Biochemist: The target is the Gfo/Idh/MocA-like oxidoreductase C-terminal domain-containing protein from Sphaerisporangium melleum.

Target sequence: MCWTVSRPTGTLPAIADVAGLLSRSGDFTVQELDIAEGPLGYEQEAVVFFEMANDGFFLFQSPGSYIGESPILRSLSLAGCSWNVTWTGSLYASHFSYAETGGIVFTWKGFAGHHAPKPQILEPALTEVEAVYQECQASSIPFDLAAMMAAVDLMSGQGFPLNWAEGARPALIISDPLPRSA

Starting minibinder: SKFVKRRMIRALKAIIYFLKKFKNNDDYFFFFNDDDDDDGDDKVDKMIKILYKRLHKLQKSLN

Predicted complex (target, then binder):
Amino acid sequence: MCWTVSRPTGTLPAIADVAGLLSRSGDFTVQELDIAEGPLGYEQEAVVFFEMANDGFFLFQSPGSYIGESPILRSLSLAGCSWNVTWTGSLYASHFSYAETGGIVFTWKGFAGHHAPKPQILEPALTEVEAVYQECQASSIPFDLAAMMAAVDLMSGQGFPLNWAEGARPALIISDPLPRSA
Amino acid sequence: SKFVKRRMIRALKAIIYFLKKFKNNDDYFFFFNDDDDDDGDDKVDKMIKILYKRLHKLQKSLN
Repeated sequence: MCWTVSRPTGTLPAIADVAGLLSRSGDFTVQELDIAEGPLGYEQEAVVFFEMANDGFFLFQSPGSYIGESPILRSLSLAGCSWNVTWTGSLYASHFSYAETGGIVFTWKGFAGHHAPKPQILEPALTEVEAVYQECQASSIPFDLAAMMAAVDLMSGQGFPLNWAEGARPALIISDPLPRSA
Repeated sequence: SKFVKRRMIRALKAIIYFLKKFKNNDDYFFFFNDDDDDDGDDKVDKMIKILYKRLHKLQKSLN
């Protein structure tokens, strides 16, 4: 699972502008795809589910993690800020990233992991999430992915929809994706 | 706060939903099918069970 929320600070991009941030050529198509019907084209092209809103946009990819790679997340943050949560299918393998204005500012592998000092803009929401997480850890409830997703919801105002995978959803098909890390 | 807990509950429900919907999709759960020690239980099913227990405890903690 790979989930990105972007909040531009100026004019909202059109979907073609978003595609331009995700592809070398800017070439793309849009298809209605059911994410549950596999396989999706993830080796030769990037398939990225999206939702445009008044305050920004939401990207989701599964399978695949293209939208969570550092060059891509930096690119998505050029007009403002972006949050990414990537989960590799293990209960304990989650990664949170925050980028603004083209730079990765903060990364977080979970509450037991090492991270840089929290940026001031993130501190109120992360402090609240951490307090609830620590309460839940004492009761053997914790799940870092759920806490990371809650943090994105608090900071961005965009939660991950409960039933998002129901039926066909619009997806970008990007045949010329940016180079991935070698 | 109850506000944070509700968001964690929403996220956890969404994760459980995806796991249940994709549990038999080899392309999606390739990492889960890598275990040598299978006692007849699917690793995805075990994870769903753990997450439901955590969801239940978290929901009760709202009170």

Structural biologist: All structures and binding effects here are computed, not measured.

Biochemist: The first variant takes binder Ser1 to Thr and Tyr28 to Glu. Ser1 grazes target Glu128 and Val132, while Tyr28, in helix 2, hydrogen-bonds to target Ser62 and lies against Pro63. What happens?

Structural biologist: Predicted affinity is lower. Thr1 behaves like serine, but Glu28 loses the hydrogen bond and only brushes that target loop. The missing ring is the likelier cause.

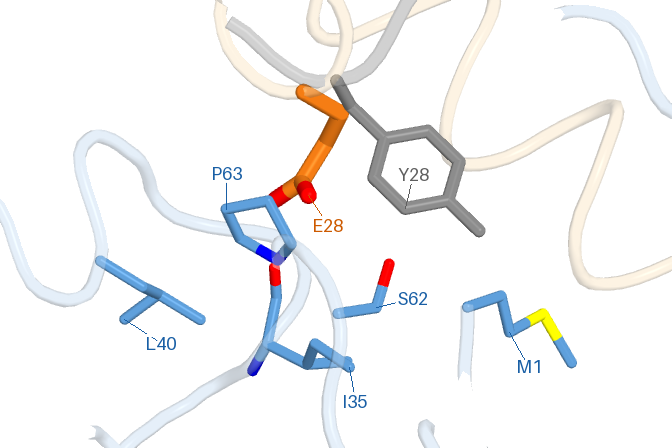
Tyr28 to Glu near target Ser62 and Pro63, with the old side chain gray, the new one orange and target residues blue. Dashes in these pictures mark polar contacts in a single prediction; the description keeps to bonds found in a majority of the models.

Biochemist: What about Arg7 to Gln with Ala11 to Asn, in binder helix 1? Arg7 forms a salt bridge with target Asp153, and Ala11 rests on target Ala146 and Met149.

Structural biologist: Predicted binding is about level, so the starting design remains the incumbent. Gln7 hydrogen-bonds to Asp153, and Asn11 to the Ala146 backbone, perhaps compensating for the lost salt bridge.

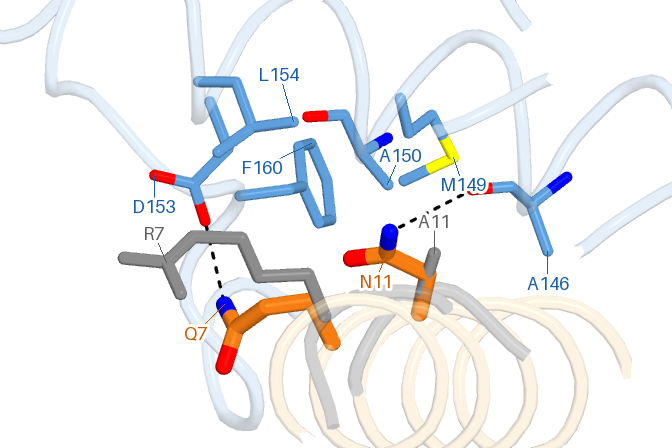
Arg7 to Gln and Ala11 to Asn beside target Ala146, Met149 and Asp153.

Biochemist: Suppose binder Ala11 goes to Pro, and Lys57, which skims target Ser139 from helix 3, goes to Glu?

Structural biologist: That is a predicted loss. Pro11 still meets target Ala146 and Met149, but Glu57 has no lasting contact, and binder Ile15 leaves Met149. Proline lacks the amide hydrogen a helix needs, so it may distort helix 1.

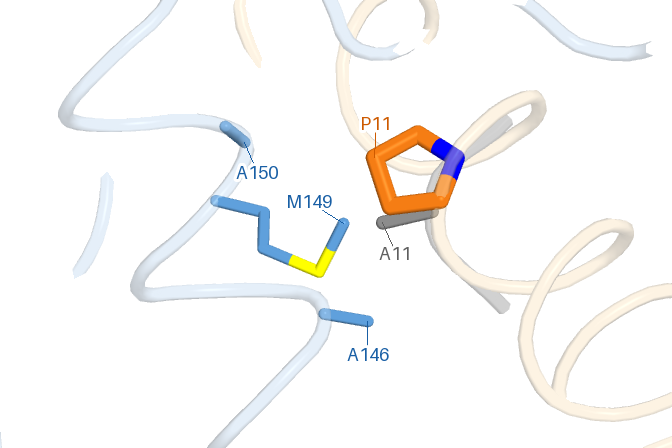
Ala11 to Pro beside target Ala146, Met149 and Ala150.

Biochemist: And binder Lys5 to Arg with Met8 to Lys? Both touch target Val132; Lys5 also pairs with target Glu135, and Met8 reaches target Ala147.

Structural biologist: The variant is predicted to bind far worse, and no reliable placement emerges. Arg5 preserves the charge, so I suspect Lys8, which would bring a charge onto a nonpolar patch.

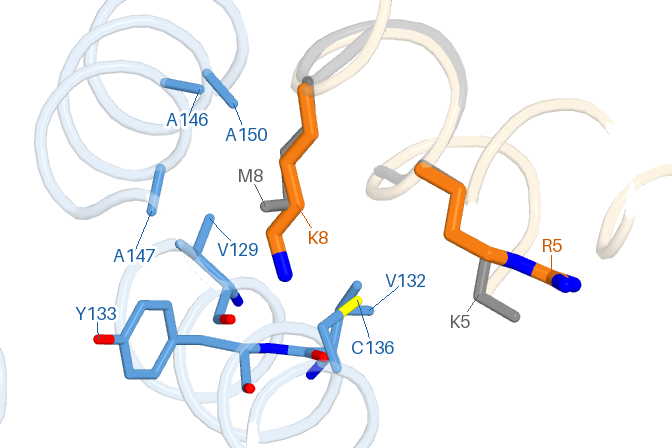
Lys5 to Arg and Met8 to Lys, overlaid on the earlier pose near target Val132 and Ala147.

Biochemist: How about binder Arg7 to His with Ala11 to Pro, the residues facing target Asp153 and Ala146 respectively?

Structural biologist: It underperforms in silico by a wide margin. His7 touches target Asp153 and Leu154 without a salt bridge, while Pro11 keeps alanine's neighbors. Unlike Gln7, histidine makes no replacement hydrogen bond, which may compound the strain from proline.

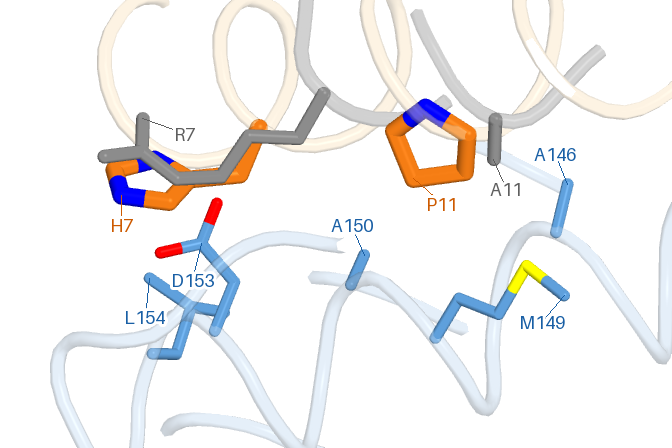
Arg7 to His and Ala11 to Pro near target Ala146, Met149, Asp153 and Leu154.

Biochemist: Take binder Tyr17 to His and Asn25 to Tyr. Tyr17, in helix 1, lies against target Ala165 and Glu166; Asn25, in a loop, has no steady partner.

Structural biologist: The prediction hardly moves. His17 meets target Asn163 and Glu166, and Tyr25 reaches target Ala36 and Glu37. Binder Phe22 loses Ala36, so contacts may simply be traded.

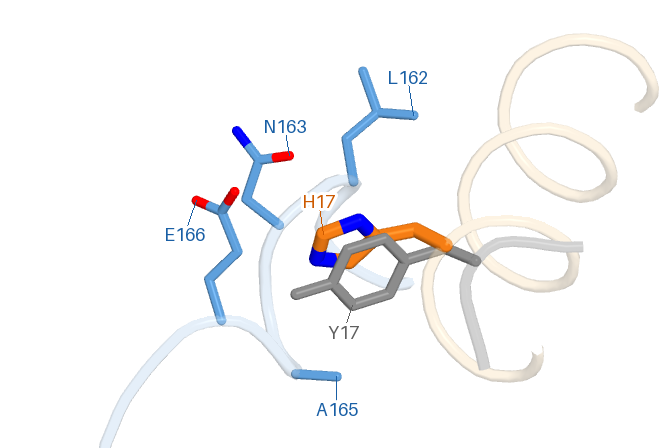
Tyr17 to His near target Asn163, Ala165 and Glu166.

Biochemist: What if binder Tyr17 goes to Phe, alongside Val4 to Tyr? Val4 nestles among target Glu128, Val129, Val132 and Leu154.

Structural biologist: Predicted affinity drops. Phe17 keeps tyrosine's partners and adds target Leu162. Tyr4 loses Val129, and binder Tyr28 lets go of target Ser62. A ring at position 4 may be too bulky, nudging the binder.

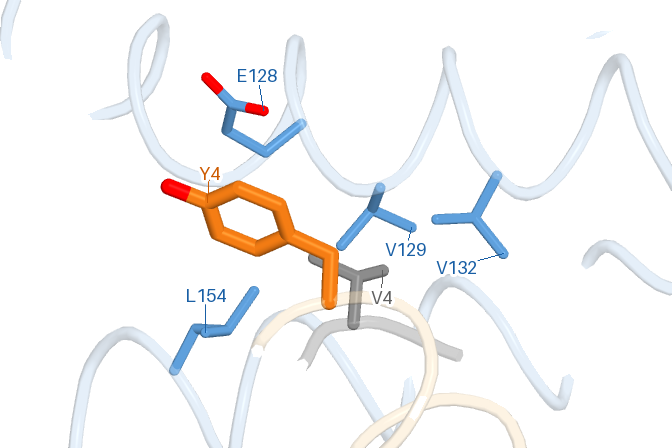
Val4 to Tyr among target Glu128, Val129, Val132 and Leu154.

Biochemist: Now binder Phe18 to Ile and Leu51 to Asp. Phe18 contacts target Phe60, Phe160 and Ala165, and Leu51 contacts target Phe143. How does that fare?

Structural biologist: It ties with the incumbent in silico. Ile18 touches target Met1 and Phe160, while Asp51 finds no partner. Binder Lys21 gains a salt bridge to target Asp34, possibly offsetting the lost packing.

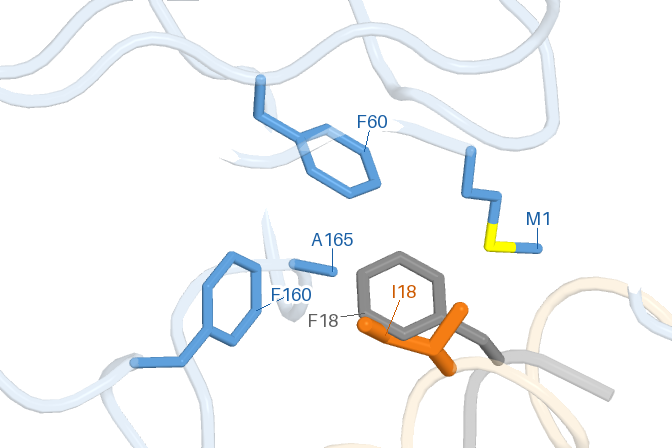
Phe18 to Ile near target Met1, Phe60, Phe160 and Ala165.

Biochemist: And Leu12 to Tyr with Ile15 to Leu, in binder helix 1? Both touch target Phe143 and Ala146, and Ile15 also meets target Leu145 and Met149.

Structural biologist: This variant is predicted to bind better and becomes the incumbent. Tyr12 lies against target Cys136 and Ala146, and Leu15 against Leu145. Leucine suits helices better than isoleucine does, which may help, but the contacts offer no clear explanation and neither swap is tested alone.

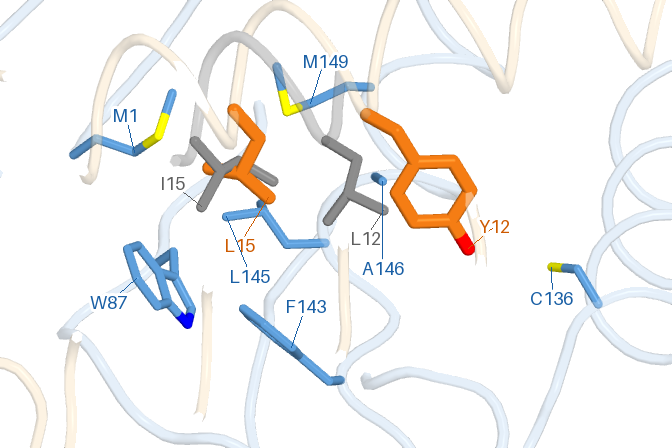
Leu12 to Tyr and Ile15 to Leu near target Cys136, Phe143, Leu145 and Ala146.

Biochemist: From there, what of binder Val4 to Arg and Leu15 to Phe? Val4 still sits by target Val129, Val132 and Leu154, and Leu15 on target Leu145.

Structural biologist: A large predicted loss follows, with no dependable binding geometry. Arginine would put a long, charged chain in a mostly nonpolar spot, and phenylalanine may crowd Leu145. Either could be responsible.

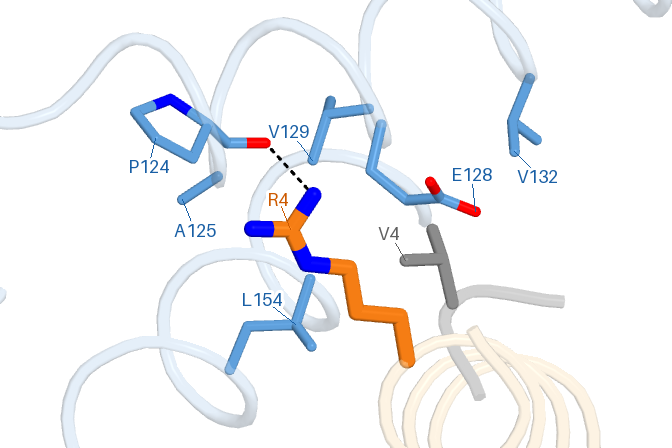
Val4 to Arg near target Glu128, Val129, Val132 and Leu154.

Biochemist: Consider binder Ala14 to Phe with Tyr17 to Glu. Ala14 scarcely reaches target Met149 and Phe160. Tyr17 now contacts target Leu162 and Asn163 and hydrogen-bonds to target Glu166.

Structural biologist: The pair outperforms the incumbent in silico and is carried forward. Phe14 settles among target Phe60, Met149, Phe160, Trp164 and Ala165, apparently filling a hydrophobic pocket that alanine leaves open. Glu17 sits near the like-charged Glu166, so I would infer that the ring helps more, though the swaps aren't separated.

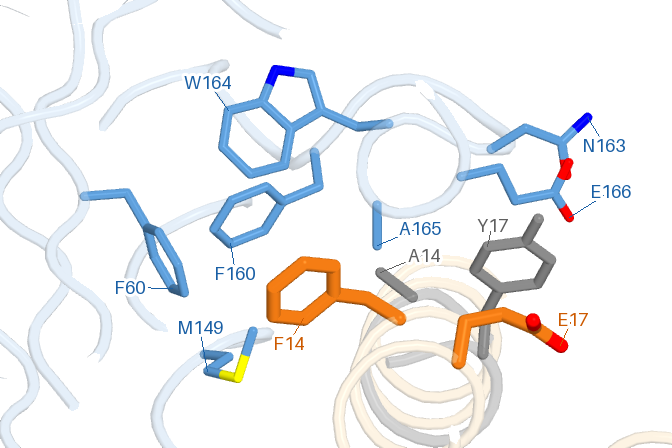
Ala14 to Phe and Tyr17 to Glu near target Phe60, Met149, Phe160, Trp164 and Glu166.

Biochemist: What about binder Asp27 to Leu and Lys57 to Phe? Asp27 grazes target Leu40. In this incumbent, Lys57 hydrogen-bonds to the backbone of target Ser139 and Ser140 and leans on Ile141.

Structural biologist: Predicted affinity is lower, and the binder shifts. Leu27 packs against Leu40, while Phe57 moves to target Glu135 and Cys136. Phenylalanine's side chain cannot donate hydrogen bonds, so an anchor is probably lost.

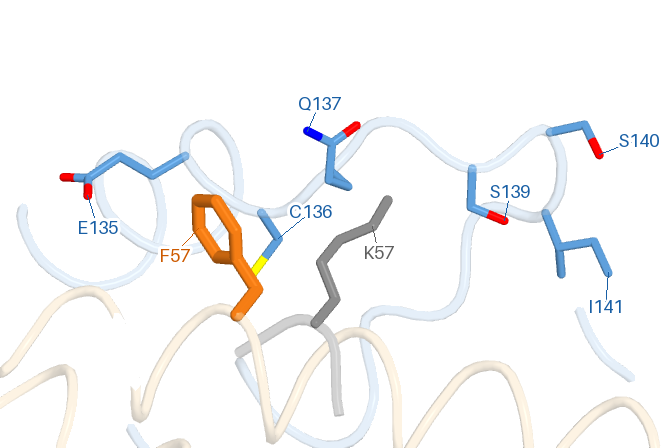
Lys57 to Phe near target Glu135, Cys136, Ser139 and Ser140.

Biochemist: And if binder Lys57 to Phe comes instead with Phe22 to Leu, where the ring only brushes target Ser62?

Structural biologist: That too is predicted to bind worse. Leu22 contacts target Ala36, and Phe57 again trades the loop's backbone for target Glu135 and Cys136. A similar result with a different companion swap points toward position 57.

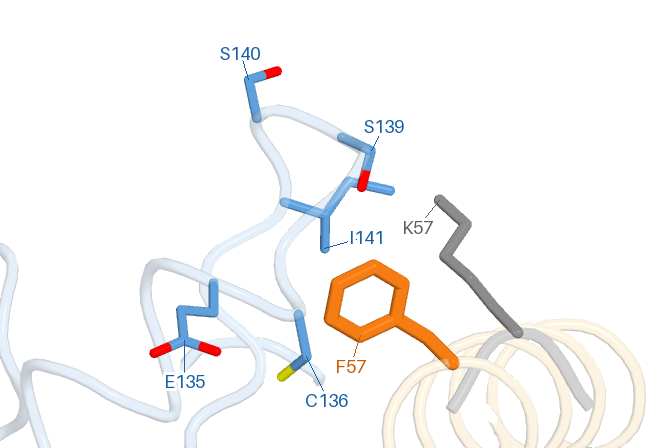
Lys57 to Phe beside target Glu135, Cys136, Ser139, Ser140 and Ile141.

Biochemist: How do binder Lys53 to Ala and Arg54 to Ala fare? Lys53 has no steady contact. Arg54 forms a salt bridge with target Asp144, hydrogen-bonds to target Tyr92, and lies along target Ile141 and Pro142.

Structural biologist: They give a predicted loss. Ala53 just skims target Ala138, and Ala54 target Cys136. Losing arginine's reach and charge is the likely cause. As in the Phe57 variants, binder Ser1, Val4 and Lys5 also leave target Glu135, suggesting that helix 3 helps position helix 1.

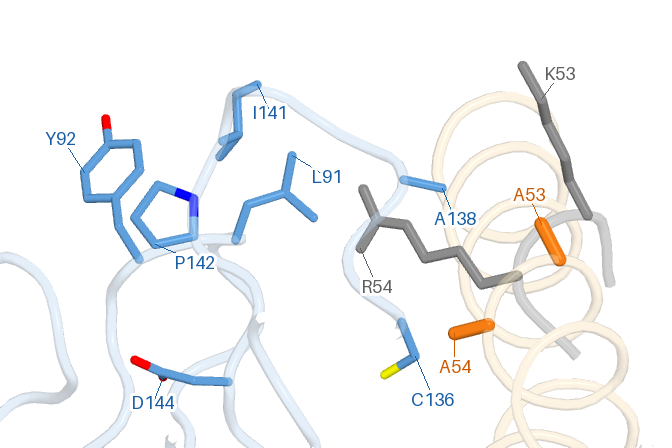
Lys53 to Ala and Arg54 to Ala near target Tyr92, Ile141, Pro142 and Asp144.

Biochemist: What about binder Lys5 to Met and Phe30 to Glu? Lys5 rests against target Glu135, and Phe30 makes no lasting target contact.

Structural biologist: Predicted binding is essentially unchanged, so the incumbent stays. Met5 rests on Glu135 too, and Glu30 remains uninvolved. Lys5 has no salt bridge in this pose, which may explain why its charge seems dispensable.

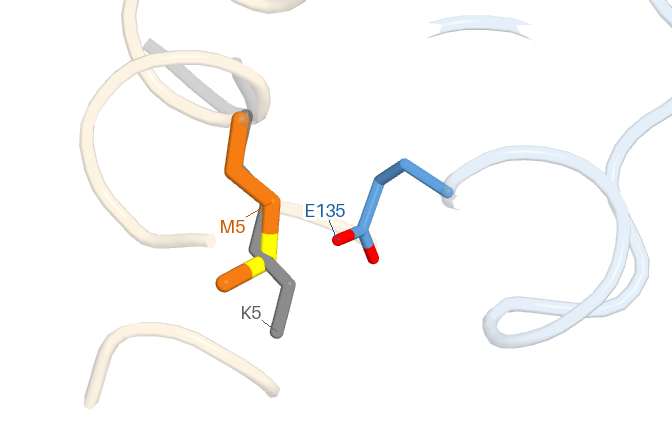
Lys5 to Met beside target Glu135.

Biochemist: Which design is best overall?

Structural biologist: The one carrying Leu12 to Tyr, Ala14 to Phe, Ile15 to Leu and Tyr17 to Glu. It is predicted to bind far better than the start, with a confidently modelled interface.

Final sequence: SKFVKRRMIRAYKFLIEFLKKFKNNDDYFFFFNDDDDDDGDDKVDKMIKILYKRLHKLQKSLN

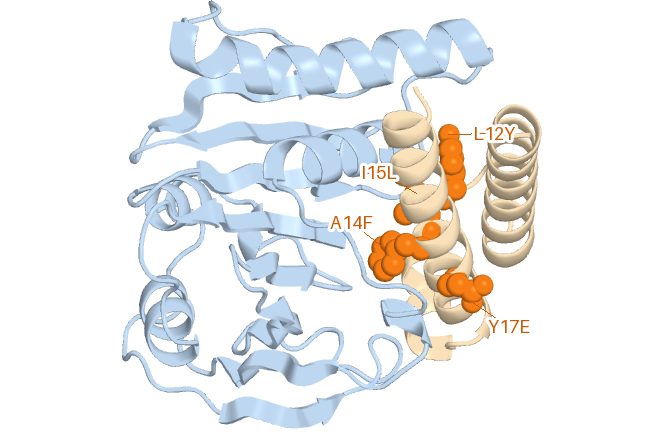
The final complex, with the target pale blue, the binder pale orange and side chains that differ from the start as orange spheres.

Biochemist: So what does this target want from a binder?

Structural biologist: The predictions favor a largely hydrophobic face on helix 1. That means a compact residue at 4 and methionine at 8 against target Val132, an aromatic ring at 14 among target Phe60, Phe160 and Trp164, and leucine at 15 on target Leu145. Tyrosine suits position 12, where it hydrogen-bonds to target Asp144 in the final model.

Around that face, they favor hydrogen-bond donors: binder Arg7, or perhaps glutamine, at target Asp153; Tyr28 at target Ser62; Arg54 at target Asp144; and Lys57 at the backbone of target Ser139 and Ser140. Binder positions 5, 17 and 30 look more forgiving.

Because the swaps come in pairs, the cautions are inferences. The predictions disfavor proline at 11, bulk or charge at 4, charge at 8, glutamate at 28, possibly a ring at 15, and removing the long, positive side chains at 54 and 57.